# Mutating a minibinder across the surface of a hydrolase

The surface this binder covers on its target, a hydrolase, is a broad one, made of strands, helices and the loops between them. Nonpolar side chains sit among charged ones, many of them acidic.

The target sequence: MTTNISEQFSVTSADAEGRDVLRDLYADWSQIMAATPDLTMRLFRSMFDEWHQPTVEPEGVTYREDAVGGVPGIWCLPEAAATSEVLLYTHGGGFAVGSASSHRKLAAHVAKALGAVSFVVDYRRAPEFQHPAQVEDGVAAFDALVASGIAPHNITTIGDSAGGNLAIAIALALKEQGKRGPGGVVAFSPWLDMENKGETLVTNNDTDALITPELLEGMIAGVLGGIVDPKTPLANPLHADFTGFPRLYVTAGSVESLLDNATRLEDRATAAGVDVTLSIGEGQQHVYPFLAGRSALVAEEFEKLAAWHRK

The starting minibinder, 72 residues long: MSPYAAIYDKLANYSDDDELVREELERVRELRERQERLAGESGIAMKPPGMTLIEYLQELIRNPDAYRYRFR

Computed backbone of the complex, before any changes:
């Protein structure tokens, strides 16, 4: 078996737009995980660091490593950006994998579409750092942006999967602290349910190429440590009070196991009076925005997101 | 049983003598030390004093070659 994962998952500009290279990546990852029961955390993280491969490198973006509020990360700076508009991006990966490096291209495509800059947060990861370390890091970064002169309503918290949870949890934590929160929250394929109960975990298990109840069980164990109540609202926003929550934009793939996390979020937030937009990508996998730069569906999604952002 | 539960169990029951466990412990220590070194800074670490964040980010955009950093 070859150990050069990046060669196996390389995507060229010559690939047909109709090929779902994200689904193919996930199928390969699932086969590696199934064949490797003793996969170390280091190798597991190395595998997910290739998450960026389906994403086309955006043009006209400057990247800079920095730290914001003591939290390391990567600035994504599109050449036409309004530098008073900040997307605070929290990456996916079950709170245990992923990085600013694996998500910088995706975050840059969103920043470019919205005419903003983005800071992709390298928050403390599980299992080394358990909940609420990730929320603390996100809030510290948010607070530093505000202290540095960015109006809270010009900050959007945004993330995918576990990072989508975190984007919501940051806004909830700020509200709990009596602070002004972000002007909006964006969640791509959010993973919210720490109880692992969603109906689509079962009904979409055959169509989601990556997300299984077993994968999530392990990630829950890592981030909650068997100590944190899986109903704790900052860990599981499906149990949170959304009264006064900022406007919310949510995506999910129709074939992903976590589809019900998005629809249950919409139901709960709408019942609390939140302005919620839910966009379901037909036939799409978990975090299908990773196909940015090659998928017409993702380009259309980002146009809708940009229109939502400007309202 | 999830293969990722085995990974988390391995970390929970590690021995200092295991070279792979020592390597992961060193990565965790390096991350913690970076966070602690940067902790207590309320601002933007690479931003020069006396410049607003908005001005700093505009300068980075204007001078992309000075800040171009290769990422995978």
């Amino acid at each position: 078996m070859t150990t050069n994962i990046s060669e196996q998952f390389s995507v060229t500009s010559a690939d047909a737009e109709g090929r779902d290279v994200l689904r193919d990546l996930y199928a390969d990852w699932s086969q590696i995980m199934a064949a490797t029961p003793d996969l170390t955390m280091r190798l597991f993280r190395s595998m997910f660091d290739e998450w960026h491969q389906p994403t086309v490198e955006p043009e006209g973006v400057t990247y800079r490593e920095d730290a914001v509020g003591g939290v390391p990360g990567i600035w994504c700076l599109p050449e036409a950006a309004a530098t008073s508009e900040v997307l605070l991006y929290t990456h996916g990966g079950g709170f245990a994998v992923g990085s600013a490096s694996s998500h910088r291209k995706l975050a840059a495509h969103v920043a470019k579409a919205l005419g903003a800059v983005s800071f992709v947060v390298d928050y403390r990861r599980a299992p080394e750092f358990q909940h609420p370390a990730q929320v603390e890091d996100g809030v510290a970064a948010f607070d530093a942006l505000v202290a540095s002169g960015i109006a809270p309503h010009n900050i959007t918290t945004i993330g995918d999967s576990a990072g989508g949870n975190l984007a919501i949890a940051i806004a909830l934590a700020l509200k709990e602290q009596g602070k002004r929160g972000p002007g909006g929250v964006v969640a791509f394929s959010p993973w919210l349910d720490m109880e692992n109960k969603g109906e689509t975990l079962v009904t979409n298990n055959d169509t989601d190429a990556l997300i299984t109840p077993e994968l999530l069980e392990g990630m829950i164990a890592g981030v909650l440590g068997g100590i944190v109540d899986p109903k704790t609202p900052l860990a599981n926003p499906l149990h949170a009070d959304f009264t006064g929550f900022p406007r919310l934009y949510v995506t999910a793939g129709s074939v992903e196991s976590l589809l019900d996390n998005a629809t249950r979020l919409e139901d709960r937030a709408t019942a609390a009076g939140v302005d919620v937009t839910l966009s379901i990508g037909e036939g799409q996998q978990h975090v299908y925005p990773f196909l940015a730069g090659r998928s017409a569906l993702v380009a259309e999604e980002f146009e809708k997101l940009a229109a939502w952002h400007r309202k | 049983m999830s293969p990722y539960a085995a990974i988390y169990d391995k970390l929970a029951n590690y021995s200092d003598d295991d070279e792979l466990v020592r390597e992961e412990l060193e990565r965790v220590r390096e991350l913690r030390e970076r966070q602690e070194r940067l902790a207590g800074e309320s601002g933007i670490a690479m931003k020069p004093p006396g410049m607003t964040l908005i001005e700093y980010l505009q300068e980075l955009i204007r001078n992309p070659d000075a800040y171009r950093y290769r990422f995978r």

All structures and changes in binding here are computed, and none is measured at the bench. Each mutant is made from, and compared with, the incumbent, the best design so far.

## Y56->R

With Y56->R in the binder's third helix, predicted affinity is lower. An aromatic ring gives way to a flexible cation, but neither the start nor the mutant is placed reliably on the target, so contacts cannot explain the loss.

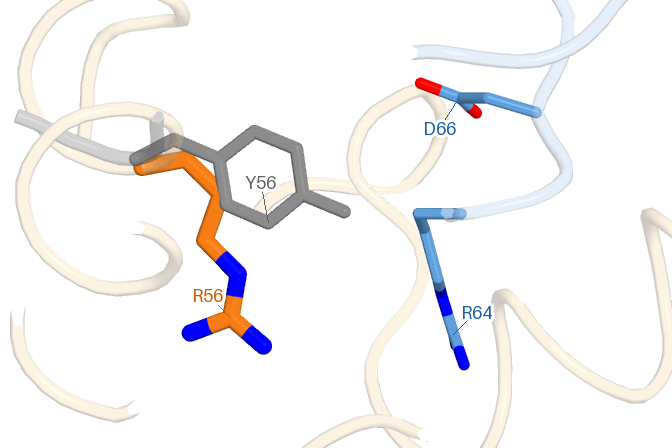
Y56->R near target R64 and D66, with the old side chain gray, the new one orange and target residues blue. Throughout, dashed lines are the polar contacts of just the one model drawn; only those that persist from model to model count as bonds in the text.

## M46->Q and Y56->Q

Pairing M46->Q, in a binder loop, with Y56->Q is expected to reduce affinity. Both put an amide in place of a more hydrophobic group. The docking stays uncertain, and their effects cannot be separated.

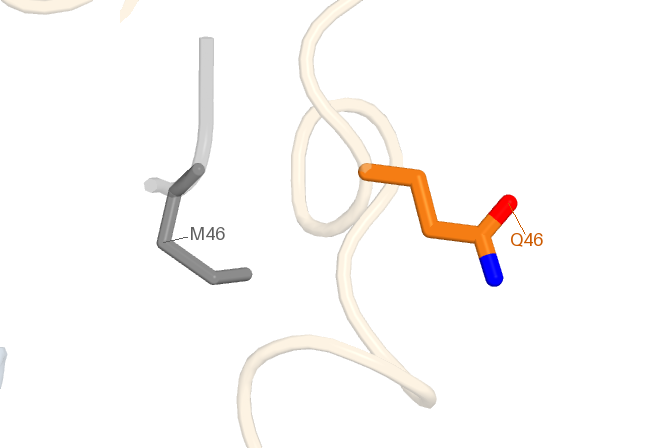
M46->Q, with the old binder laid onto the new pose and no target residue near enough to draw.

## L57->A

L57->A, in the third helix, lowers predicted affinity. Trimming leucine to a methyl group may remove useful nonpolar surface, though there is no trustworthy pose to confirm it.

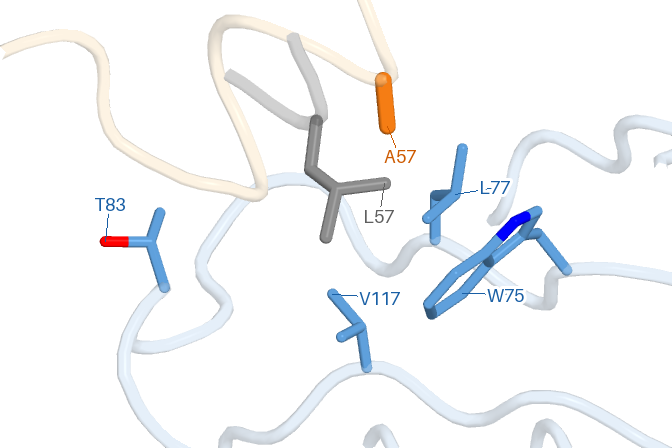
L57->A beside target W75, L77, T83 and V117.

## I54->S

I54->S leaves predicted affinity about the same. The placement is unresolved, but this third-helix position seems not to need its branched hydrocarbon. The start remains the incumbent.

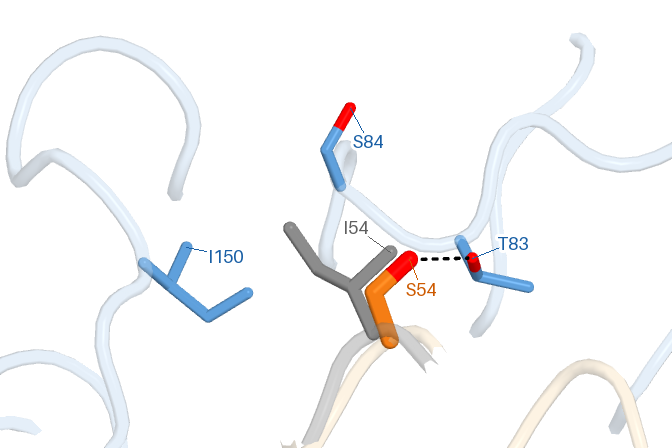
I54->S with target T83, S84 and I150.

## F71->G

F71->G, in the binder's tail, makes little difference to predicted affinity and is not kept. The glycine has no persistent contact with the target, and the ring appears dispensable.

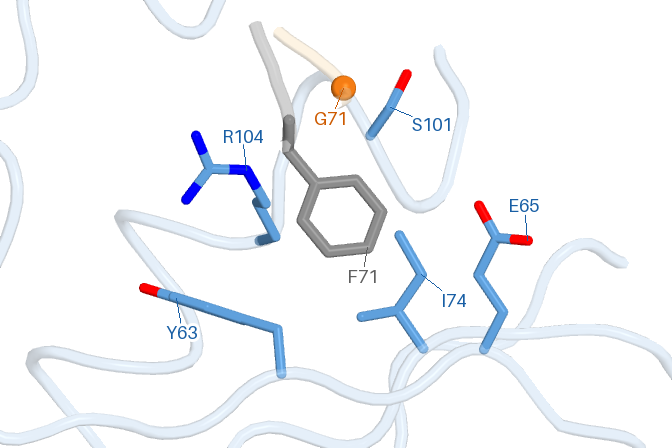
F71->G with target Y63, E65, I74, S101 and R104.

## I7->A, E41->W and F71->H

Predicted affinity holds level when I7->A, E41->W and F71->H come together. They shrink a first-helix side chain, replace a loop acid with an indole and make the tail more polar. No dependable pose emerges, and none is carried forward.

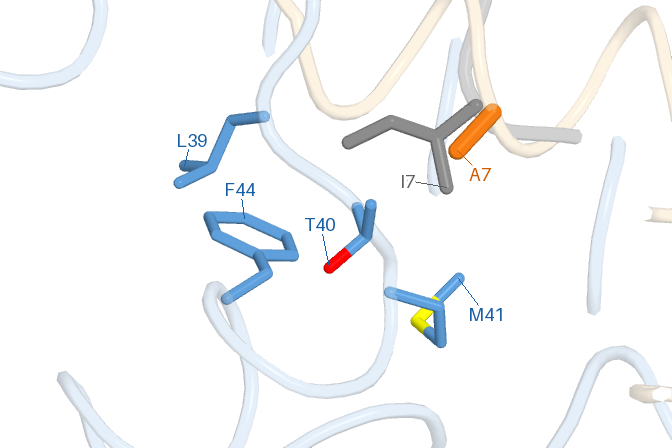
I7->A near target L39, T40, M41 and F44.

## I54->F, L57->F and F71->A

The combination of I54->F, L57->F and F71->A is expected to reduce affinity. Two added rings may be too bulky for the third helix, but that is conjecture, since the docking is unsettled and the tail changes too.

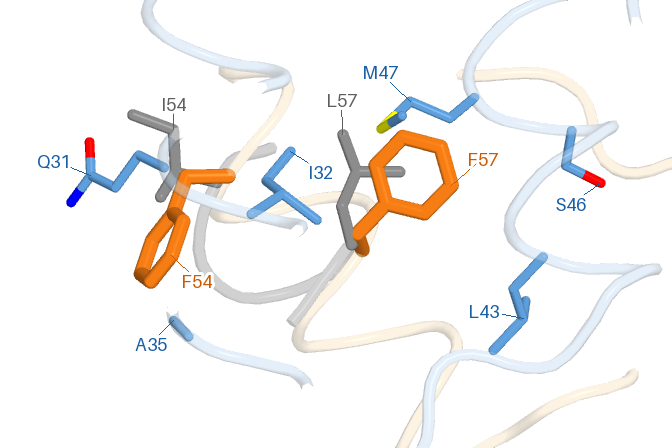
L57->F and I54->F, with the old binder laid onto the new pose, near target Q31, I32, A35, L43, S46 and M47.

## L53->N

For L53->N, predicted affinity is lower. An amide replaces a hydrocarbon early in the third helix, suggesting that nonpolar character matters there, although the model offers no firm contacts to compare.

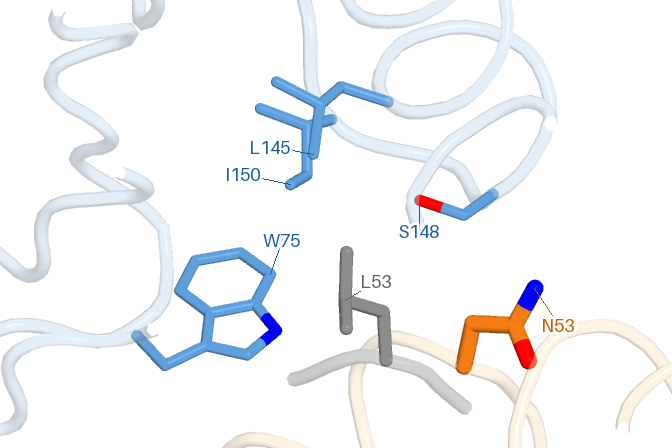
L53->N among target W75, L145, S148 and I150.

## Y56->A

Y56->A reduces predicted affinity. The pose is again uncertain, but since alanine fares worse just as arginine does, loss of the tyrosine is a likelier cause than added charge.

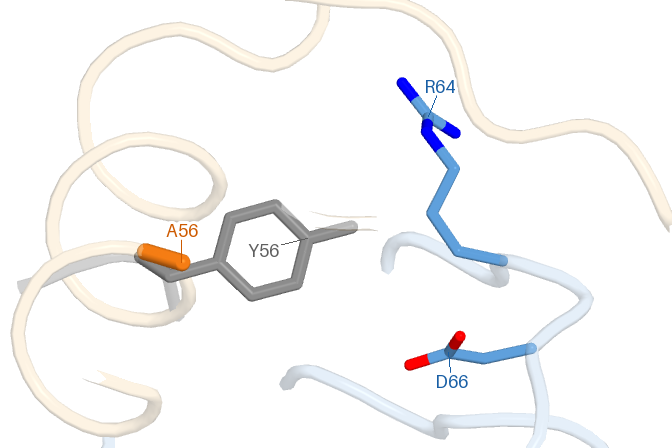
Y56->A beside target R64 and D66.

## Y56->D and Q58->N

Together, Y56->D and Q58->N give lower predicted affinity. The third helix gains an acid and has an amide shortened, with no reliable contacts to interpret. Every mutant lacking binder Y56 has fallen behind, although Q58->N may contribute here.

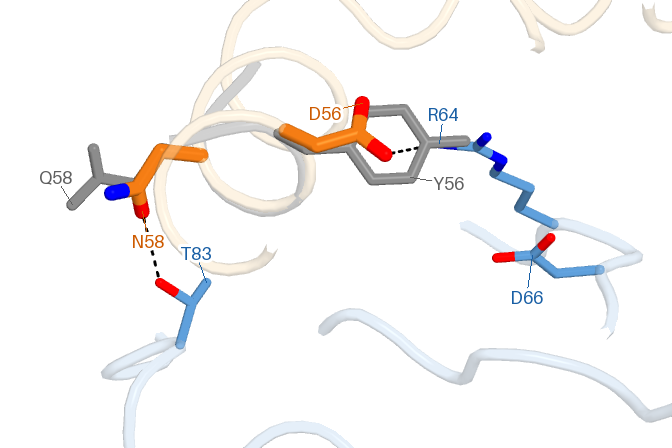
Q58->N and Y56->D with target R64, D66 and T83.

## I54->P

With I54->P, predicted affinity is higher, and this mutant replaces the start as incumbent. The binder now has a defined pose, with P54 resting against target T83, S84 and I150 and its backbone hydrogen bonding to T83.

Proline restricts the backbone and is well tolerated in a helix's first turn. Since serine here changed little, the gain plausibly comes from the ring's shape or rigidity more than from removing isoleucine.

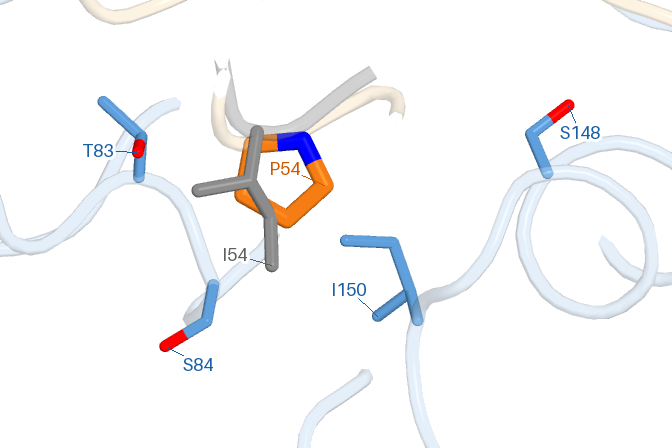
I54->P with target T83, S84, S148 and I150.

## E24->R

E24->R, in the second helix, leaves predicted affinity essentially unchanged and is dropped. Binder E24 lies near the like-charged target E128. Arginine removes that pairing but finds no lasting partner.

Elsewhere, binder L25, R32 and P64 gain contacts with target E128, R124 and R64, respectively. Binder E23 loses its salt bridge to target R42, and the tail loses packing against target I74 and Y63. These shifts may cancel.

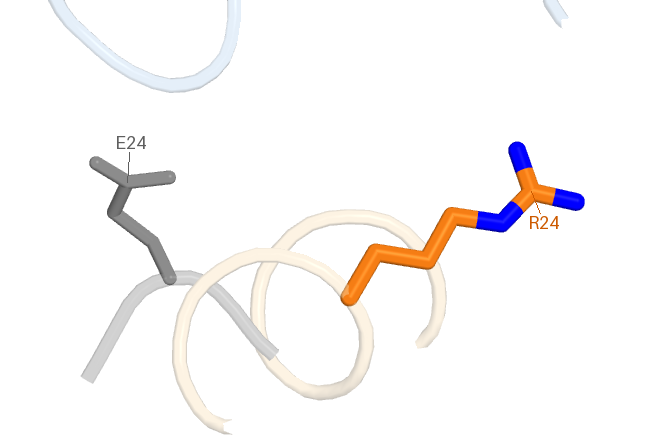
E24->R, with the old binder superposed on the new pose and no target residue within drawing range.

## M46->F and F71->Y

M46->F with F71->Y is expected to enhance affinity, and both join the incumbent. Binder F46 keeps methionine's packing and backbone hydrogen bond with target D66, while Y71 gives up the old ring's contacts with target Y63 and R104.

Binder Y56 gains a hydrogen bond to target D66, and the backbone of binder P64 gains one to target R64. Binder Y69 leaves target E65 and I74. Better seating along the strand may outweigh releasing the tail, but neither mutation can be credited alone.

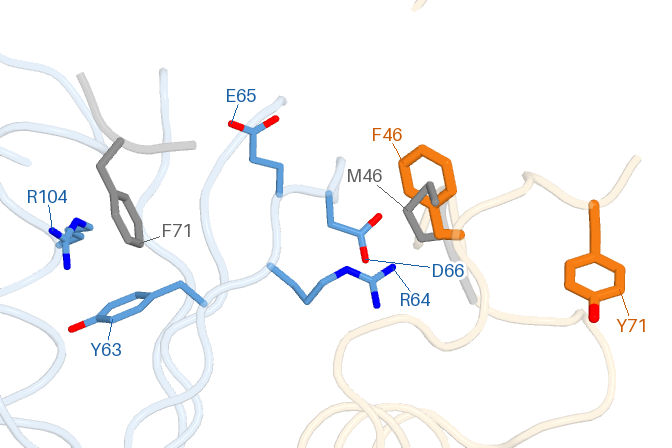
M46->F and F71->Y with target Y63, R64, E65, D66 and R104.

## K10->F, L25->R and L31->E

Predicted affinity rises with K10->F, L25->R and L31->E, so all three are carried forward. In the binder's first helix, K10 only grazes target L39, M41 and P127, whereas F10 packs against M41, a good nonpolar partner for a ring.

In the second helix, L25 leans on target E128. Its replacement, R25, hydrogen bonds to that residue's backbone and lies against target F129. Binder E31 lacks leucine's steady contact with target P72, while neighbouring R32 picks up target V71 and P72. The new ring and a cation near an acid both look favorable, though their shares are unknown.

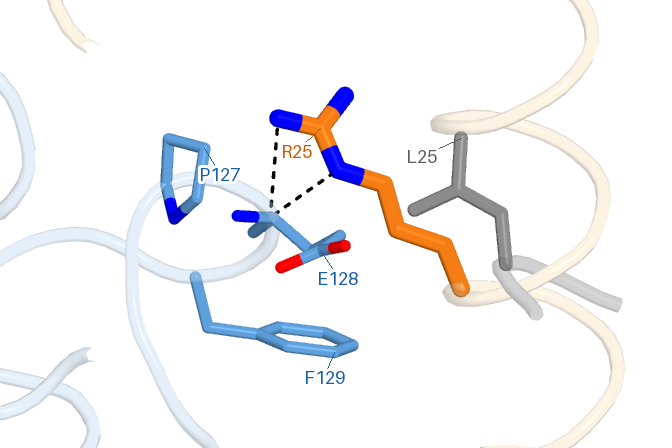
L25->R beside target P127, E128 and F129.

## Y8->S, F10->Y and L57->V

The mutant carrying Y8->S, F10->Y and L57->V has lower predicted affinity, and the incumbent stands. Binder Y8 lies across target E217 and G218, whereas serine hydrogen bonds to the backbone of target E214 and G218. Binder Y10 still meets target M41. Binder V57 retains target W75, L77 and T83 and adds V117, and binder V21 reaches target E128.

New contacts thus guarantee nothing. Serine's bonds may not repay the lost aromatic packing, but either of the other mutations could be responsible.

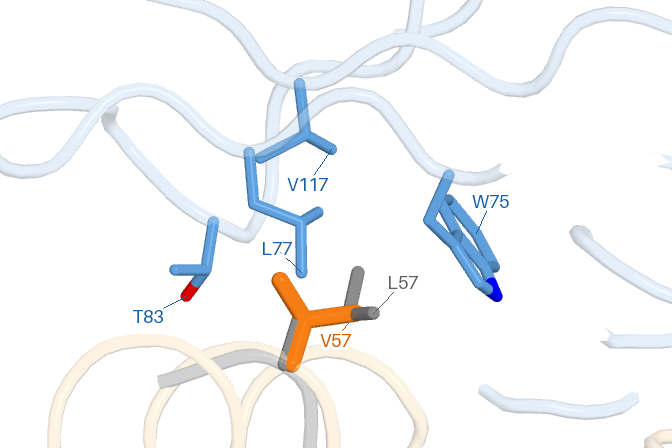
L57->V against target W75, L77, T83 and V117.

## Q35->F

Q35->F, in the second helix, raises predicted affinity and is kept. Glutamine contacts target A67, while phenylalanine spans both A67 and P72. These small nonpolar side chains probably suit a flat ring better than an amide. Binder V21 also gains packing against target E128.

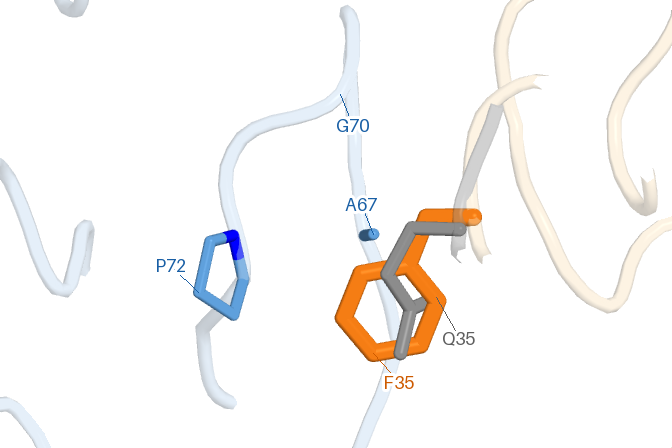
Q35->F with target A67, G70 and P72.

## K10->F, L25->R, L31->E, Q35->F, M46->F, I54->P and F71->Y together

The best design carries these seven mutations. Its predicted affinity is far higher than the start's, and its interface is modelled with confidence.

Its sequence: MSPYAAIYDFLANYSDDDELVREERERVREERERFERLAGESGIAFKPPGMTLPEYLQELIRNPDAYRYRYR

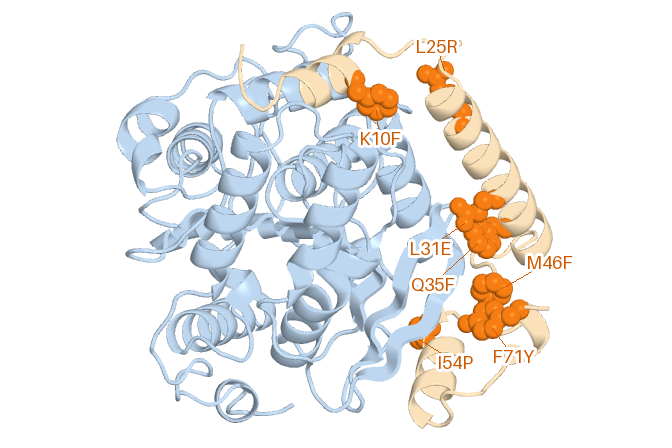
The whole final complex, with the target pale blue, the binder pale orange and side chains that differ from the start as orange spheres.

The predictions favor a binder that engages this hydrolase with all three helices. In the third, they favor proline at 54 against the target's T83 loop, leucines at 53 and 57 against the nonpolar patch around target W75, and tyrosine at 56 bonded to target D66. The preceding loop, at positions 43 to 46, contributes backbone hydrogen bonds to target D66, A67 and G69.

In the second helix, they favor an aromatic ring at 35 over target A67 and P72. Binder R25 meets the target's E128 loop, and binder R32 forms a salt bridge with target D137. In the first helix, I7, F10 and L11 cover the nonpolar surface around target M41, with Y8 on target E217 and G218.

Among the gains, only P54 and F35 are isolated by single mutations. The changes to avoid are replacing binder Y56, making L53 polar and cutting L57 back to alanine. Shrinking Y8 or crowding rings into 54 and 57 is also suspect, while the ring at 71 appears to matter little.